# A nanobody against a Methanomicrobium KARI Rossmann domain

A loop proline, with a tryptophan and a phenylalanine close by, marks this site on the KARI N-terminal Rossmann domain-containing protein from Methanomicrobium. All structures and outcomes here come from computation, and none has been measured in an experiment.

Target, possibly one domain of the full protein: MINRDVLSDYFAQNCGGRIAGVIGYGAEGAVCAECLRGAGINAVVGVRPGPSWERASTAGFEVYFISDAVAMSDIVLITHPPAIFEAIFPRFVRPFLRAGQELWFLDSNCLLLLHPDCPRRDEFALPEGVKIRIVGTDDFC

Starting nanobody, numbered sequentially rather than by an antibody scheme: QVQLVESGGGLVQAGGSLRLSCAASGFTVSDYLMYWYRQAPGKEREWVAAIQNKLGSTEYADSVKGRFTISRDNAKNTVYLQMNSLKPEDTAVYYCYVSKKGAYWGQGTQVTVSA

Predicted structure:
């Protein structure tokens, strides 16, 4: 796991003035949300109904369903591992992406699903104008 | 004291409709994520639908999407489940649920869908 101070600095340098939607609130999502808040970034949490909703709310975050969090955010931060990302992206994320948003990944293995040779490529194709970044890097993909 | 009271269950033929109500007291329904669950005989409780507090947007289990609609009436502090195009597999006890420093369940209301 990335050092929390390093992650907070990364978010401060790269997210300022924009809304970050933290998609998922497991262990990694919670760390990301906390680091964004610690860096002074306006963060919202996007989750499905269930225990993650309660945990994020109790921690003091504004919590929304995934599609709502995606629609309101400038930065859409995917915190799920590839299998969960595969299940949620076509239904709850992709339809709500718009030009000008950035799609950020905590787990770079999620990018394999975006590859043109992926069997489900039509479900994972991004709209024009959405940039991809892996958390911790200086460059867009 | 948090209390959830479901009503509106009954016997209905396949293809029919029912509307369930969940009257809440001890809290304001529009401040919390409100859920419907159901439990068929011999099965575990499963999530059916949810309505979020801030935007009032809704989510559904795949098995009911397009047929069921969750809604709320804030003046009556009541959550509803409109169930259309009912199928025998929708037969279950339906429960209203909220999580606020603990799990709170209603007593449930029986829905029976005959072939």

The target's Pro49 contacts the binder's Leu33, Tyr35, Trp47, Ala50 and Glu59. The binder's CDR2 runs past the target's Trp53, Tyr64, Phe65 and Asp68, while CDR3 reaches its helical Glu54. Each design changes the current lead, initially the starting nanobody, and is judged against it.

## The polar contacts at Arg48 and Asp68

The first design changes glutamate 59 to leucine in CDR2, and is flagged for a large predicted loss of affinity. The glutamate forms a salt bridge with the target's Arg48 and rests against its Pro49 and Phe65. Leucine keeps the packing but cannot pair with the arginine, and the binder's Trp47 also loses Pro49. Nonpolar contact alone seems insufficient here.

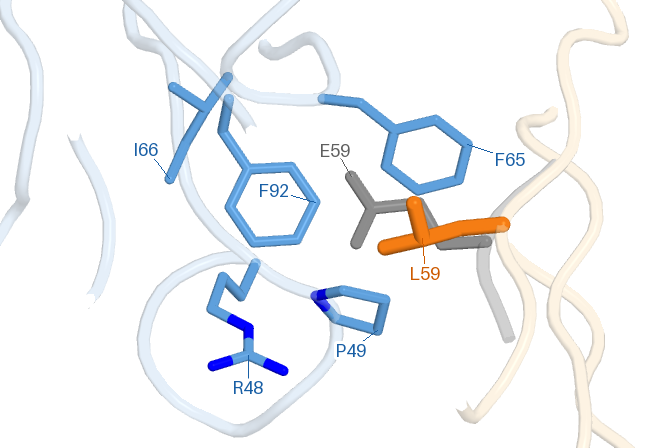
Glutamate 59 to leucine, with the old side chain in gray, the new one in orange and target residues, including Arg48, Pro49 and Phe65, in blue. Throughout, dashed lines are the polar contacts of just the one model drawn; the description keeps to bonds found in a majority of the models.

Changing serine 57 to asparagine in CDR2 and serine 99 to arginine in CDR3 sharply weakens predicted binding. In the current lead, Ser57 hydrogen-bonds to the target's Asp68 and Ser99 lies against its Glu54. Both replacements could in principle partner an acid, but both need more room. The variant cannot be placed reliably, so its contacts are unknown and neither change can be singled out.

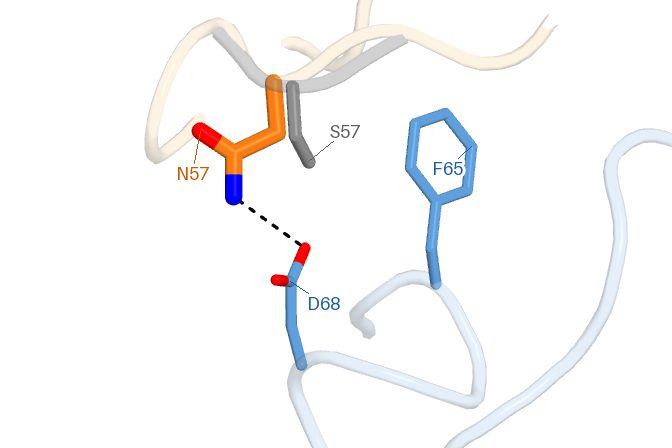
Serine 57 to asparagine, beside the target's Phe65 and Asp68.

With glutamate 59 to aspartate and, in CDR3, lysine 101 to isoleucine, computed affinity is roughly maintained. Aspartate keeps the packing and the Arg48 salt bridge, and also pairs with the target's Arg91. Position 101 makes no lasting contact either way. New hydrogen bonds join the binder's Tyr60 backbone to Arg48 and its Lys100 to the target's Ser57, without net benefit. Set beside the leucine result, this suggests that charge matters more than length at 59. The starting nanobody remains the current lead.

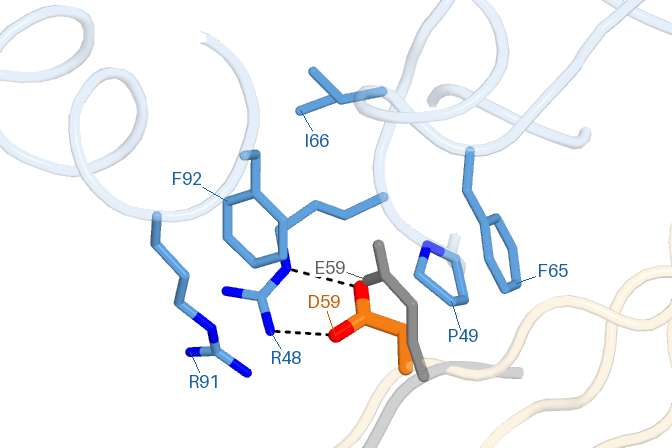
Glutamate 59 to aspartate, with the target's Arg48, Pro49, Phe65 and Arg91.

## CDR2 along the target's strand

The model suggests that changing glutamine 52 to serine leaves affinity higher than before. Glutamine contacts the target's Trp53 and Phe65 and hydrogen-bonds to its Asp68. Serine gives up that bond but keeps both aromatic contacts, and the binder's Ser57 now also meets Phe65. A smaller residue may let CDR2 settle more closely against the target. This design becomes the current lead.

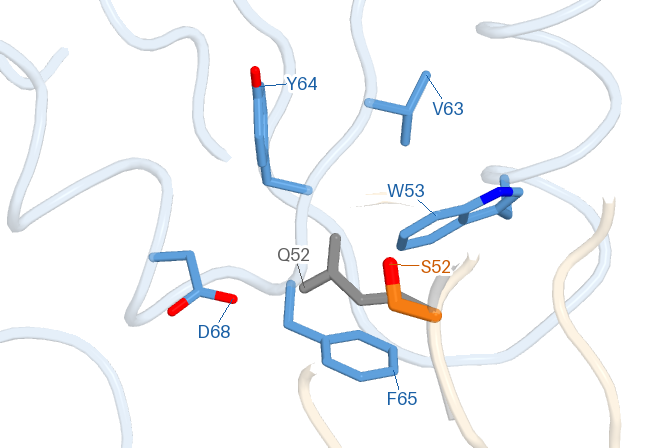
Glutamine 52 to serine, near the target's Trp53, Phe65 and Asp68.

The expected effect of serine 52 to arginine with serine 57 to alanine is a large reduction in binding. No dependable complex emerges. Arginine puts a long, charged chain where serine fits against the target's Trp53 and Phe65, and alanine lacks the hydroxyl that bonds to its Asp68. Either could be responsible.

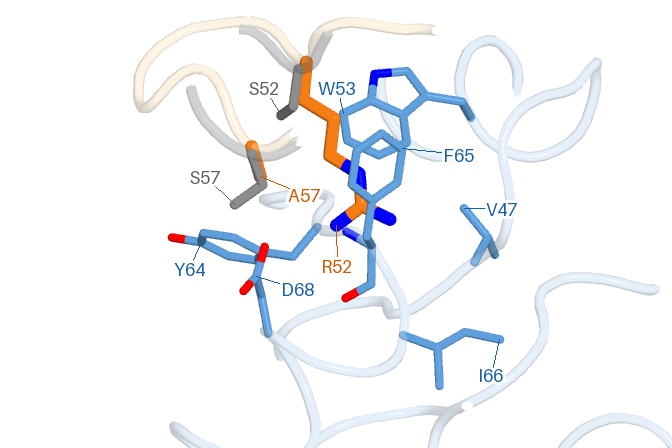
Serine 52 to arginine and serine 57 to alanine, laid onto the earlier design's pose near the target's Trp53, Phe65 and Asp68.

Lysine 54 to isoleucine with leucine 55 to glutamate draws a flag for a steep drop in modelled affinity. Both original residues lie against the target's Tyr64, and Leu55 also touches its Asp68. The variant's position is uncertain, but it removes a positive charge near the target's Glu62 and adds a negative one near Asp68, a plausible mismatch with this acidic stretch.

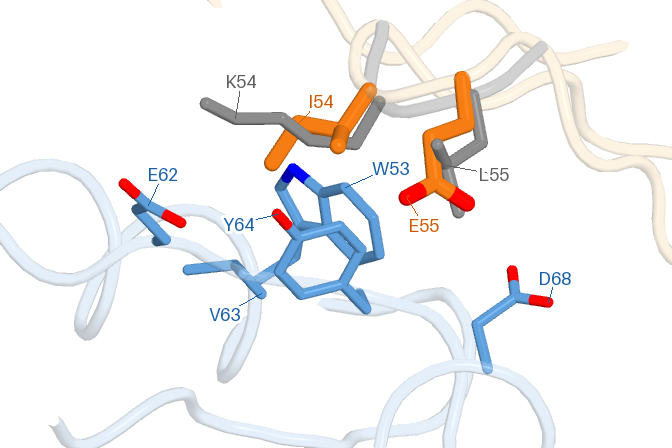
Lysine 54 to isoleucine and leucine 55 to glutamate, laid onto the earlier design's pose by the target's Glu62, Tyr64 and Asp68.

Changing alanine 50 to threonine and lysine 54 to phenylalanine is predicted to weaken binding greatly. Threonine adds a branch where the CDR2 alanine meets the target's Pro49. Phenylalanine could stack with the target's Tyr64 but cannot pair with its Glu62, as lysine does in the starting complex. With no trustworthy arrangement to inspect, crowding and lost charge both remain candidates.

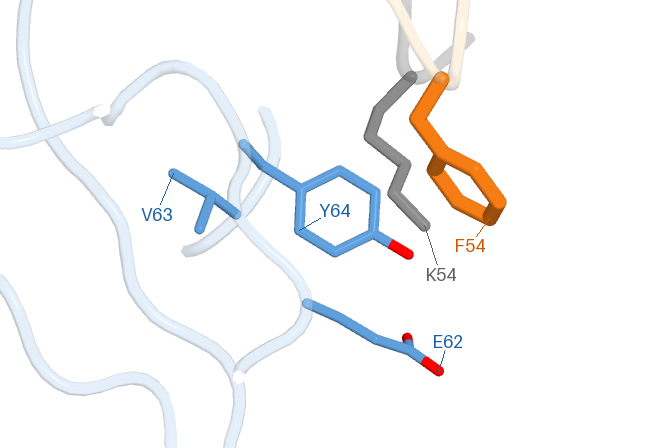
Lysine 54 to phenylalanine, laid onto the earlier design's pose beside the target's Glu62, Val63 and Tyr64.

## The surface around Pro49

For leucine 33 to proline with serine 99 to leucine, computed affinity falls a long way. Leu33, in CDR1, spans the target's Pro49, Trp53 and Phe65, whereas Ser99 only grazes its Glu54. Proline has less reach and constrains the backbone, making it the likelier culprit, but the complex is unresolved and the two changes are not separated.

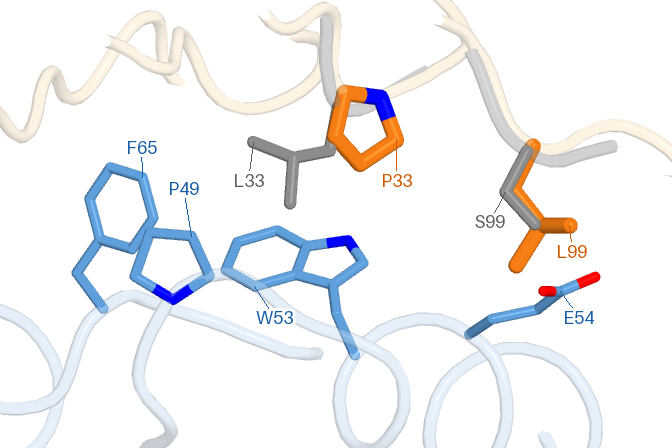
Leucine 33 to proline and serine 99 to leucine, laid onto the earlier design's pose near the target's Pro49, Trp53, Glu54 and Phe65.

The model puts affinity lower than before when tyrosine 35 changes to serine in CDR1. Tyrosine covers the target's Pro49 and hydrogen-bonds to the backbone of its Gly50. Serine holds neither contact, presumably because its hydroxyl cannot reach that far. The binder's Glu59 also loses Pro49, while its Ala50 gains the target's Phe65. This single change argues for the value of the tyrosine itself.

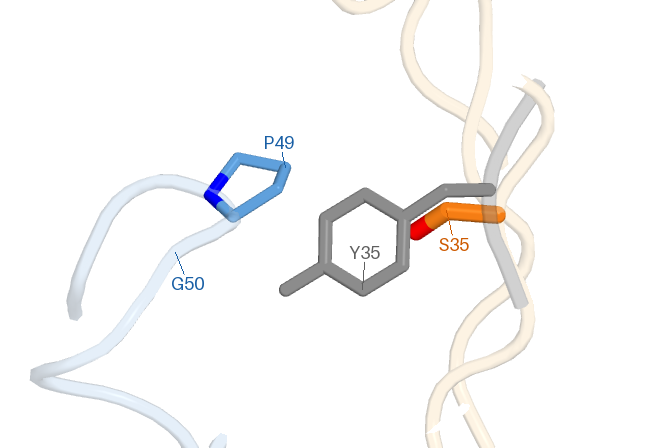
Tyrosine 35 to serine, opposite the target's Pro49 and Gly50.

The effect of alanine 50 to glutamate with asparagine 53 to valine, both in CDR2, is a large predicted reduction in binding. The binder's Asn53 only brushes the target's Trp53, while Ala50 sits on its Pro49. A carboxylate could be costly to bury against that nonpolar ring, though the variant has no clear placement to confirm it.

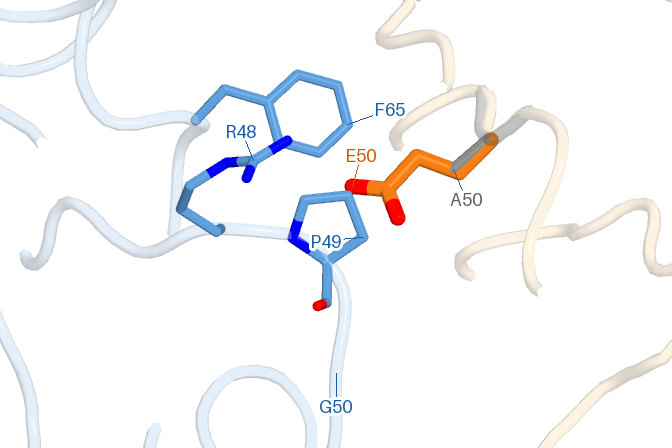
Alanine 50 to glutamate, laid onto the earlier design's pose among the target's Arg48, Pro49, Gly50 and Phe65.

Tyrosine 35 to methionine with serine 57 to glutamine is flagged for a major loss of computed affinity. Methionine cannot reproduce the tyrosine's hydrogen bond to the target's Gly50, and glutamine may be too long for the serine's place by its Phe65 and Asp68. The binding geometry is uncertain, so both explanations are tentative.

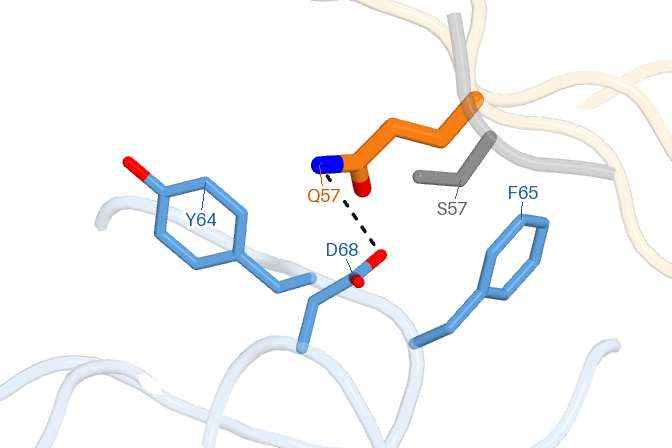
Serine 57 to glutamine, near the target's Tyr64, Phe65 and Asp68.

Changing tyrosine 35 to arginine and alanine 50 to glycine severely weakens modelled binding. Both original side chains contact the target's Pro49. Arginine replaces a ring with a flexible, charged chain, and glycine removes the methyl group. No convincing complex is found, perhaps because too little nonpolar surface remains for the proline.

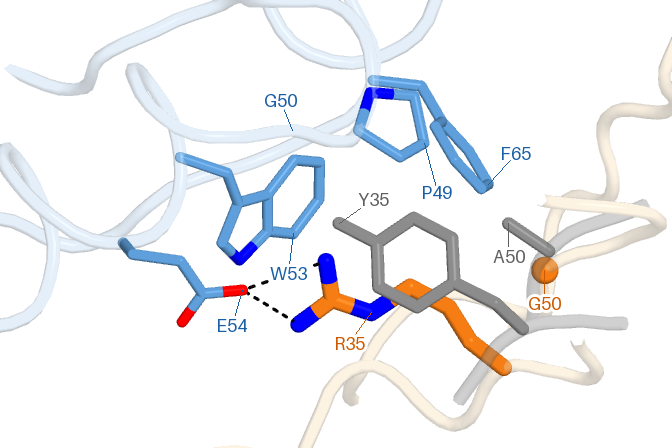
Tyrosine 35 to arginine and alanine 50 to glycine, around the target's Pro49, Gly50 and Trp53.

## The flanks at Tyr64 and Glu54

With leucine 55 to asparagine and threonine 58 to phenylalanine in CDR2, predicted affinity decreases sharply. Leucine's packing against the target's Tyr64 and Asp68 dwindles to a faint touch with asparagine. Position 58 only skims the target's Phe65 before and after, so the added ring finds no real partner. The contacts point toward the loss of leucine, without isolating it.

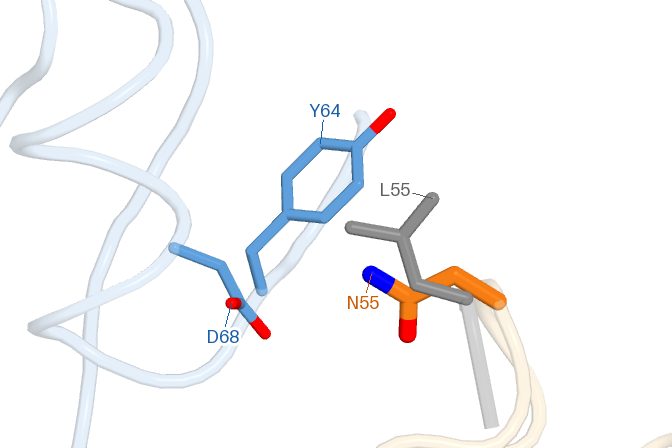
Leucine 55 to asparagine, beside the target's Tyr64 and Asp68.

The model suggests that serine 99 to phenylalanine with lysine 100 to isoleucine raises affinity. Both original CDR3 residues make only slight contact with the target's Glu54. Phenylalanine now lies against it, while isoleucine has no stable contact. The binder's Tyr35 and Tyr97 gain hydrogen bonds to Glu54, although its Ser52 loses the target's Trp53. The ring may help hold the glutamate where the tyrosines can reach it, but the credit belongs to the pair. Both changes join Ser52 in the current lead.

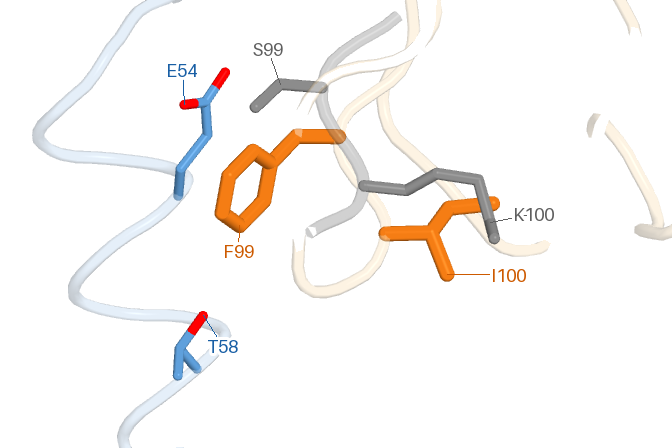
Serine 99 to phenylalanine and lysine 100 to isoleucine, near the target's Glu54 and Thr58.

The computed effect of serine 52 to isoleucine with isoleucine 100 to leucine is a large reduction in binding, and the variant cannot be positioned with confidence. In the current lead, Ser52 meets the target's Phe65 while Ile100 has no regular partner. Branched bulk at 52 is therefore the more plausible cause, in keeping with the glutamine and arginine results.

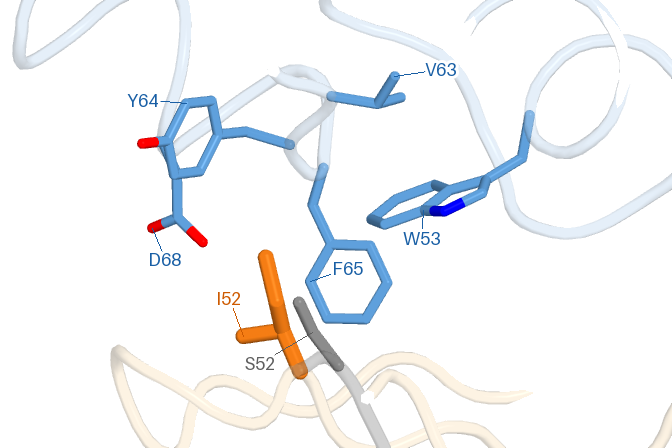
Serine 52 to isoleucine, laid onto the earlier design's pose near the target's Trp53, Phe65 and Asp68.

## The far side of CDR3

Alanine 103 to glycine registers as roughly neutral for predicted affinity. Neither residue makes sustained contact with the target, so the methyl group appears dispensable. The current lead keeps alanine.

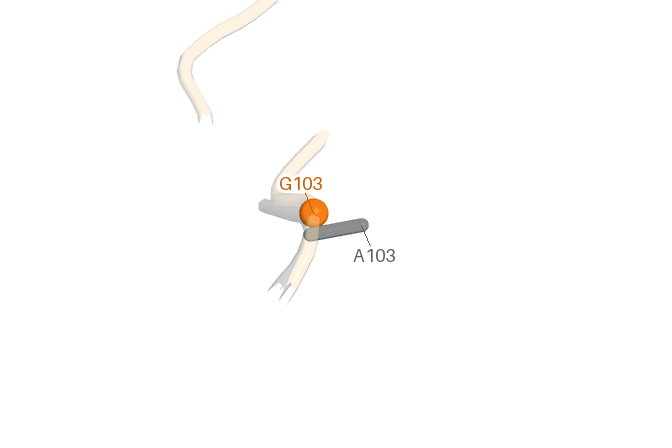
Alanine 103 to glycine, with no target residue close enough to draw.

Changing lysine 101 to glycine together with alanine 103 to glycine has essentially no effect on modelled binding. Neither position engages the target before or after, which probably explains why the lost charge and added flexibility count for little. These changes are not carried forward.

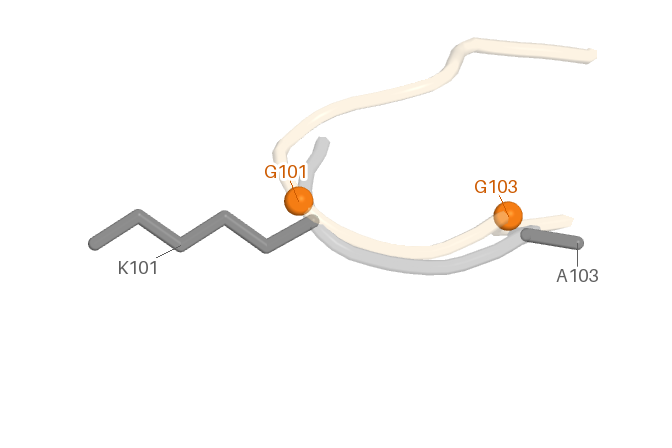
Lysine 101 to glycine and alanine 103 to glycine, with no target residue close enough to draw.

## What this target wants

The best design overall carries glutamine 52 to serine, serine 99 to phenylalanine and lysine 100 to isoleucine. It is predicted to bind better than the starting nanobody, through a confidently modelled interface.

Final sequence: QVQLVESGGGLVQAGGSLRLSCAASGFTVSDYLMYWYRQAPGKEREWVAAISNKLGSTEYADSVKGRFTISRDNAKNTVYLQMNSLKPEDTAVYYCYVFIKGAYWGQGTQVTVSA

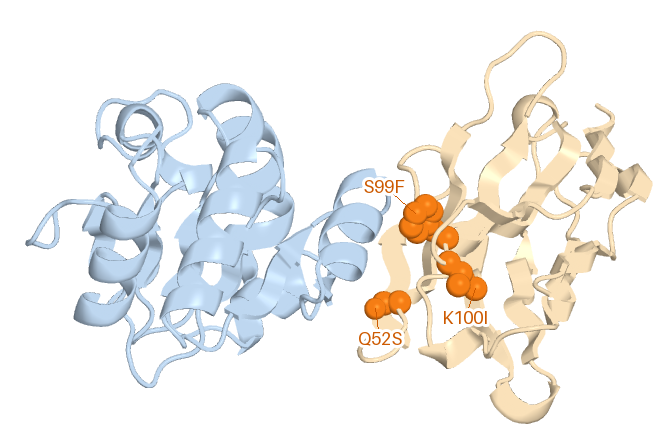
The whole final complex, with the target in pale blue, the binder in pale orange and the side chains that differ from the start as orange spheres.

The predictions favor a largely nonpolar seat for the target's Pro49, built from the binder's Leu33, Tyr35, Trp47 and small Ala50. Tyrosine suits 35 because it offers a ring for the proline and hydrogen bonds to the target's Gly50 and Glu54. In CDR3, they favor Phe99 paired with Ile100, with Tyr97 also bonding to Glu54.

In CDR2, they favor small serines at 52 and 57 against the target's Phe65, the latter bonding to its Asp68. Lys54 supplies a positive charge for the target's Glu62, Leu55 a nonpolar surface for its Tyr64, and an acid at 59 a partner for its Arg48. At the edge, the binder's framework Asp62 pairs with the target's Arg91, while its Lys65 brings a like charge close, an untested feature. Binder positions 101 and 103 appear tolerant.

The predictions argue most directly against losing the acid at 59 or shrinking Tyr35 to serine. Evidence from paired changes also discourages bulk at 50, 52 and 57, proline at 33, nonpolar residues at 54 and polar ones at 55.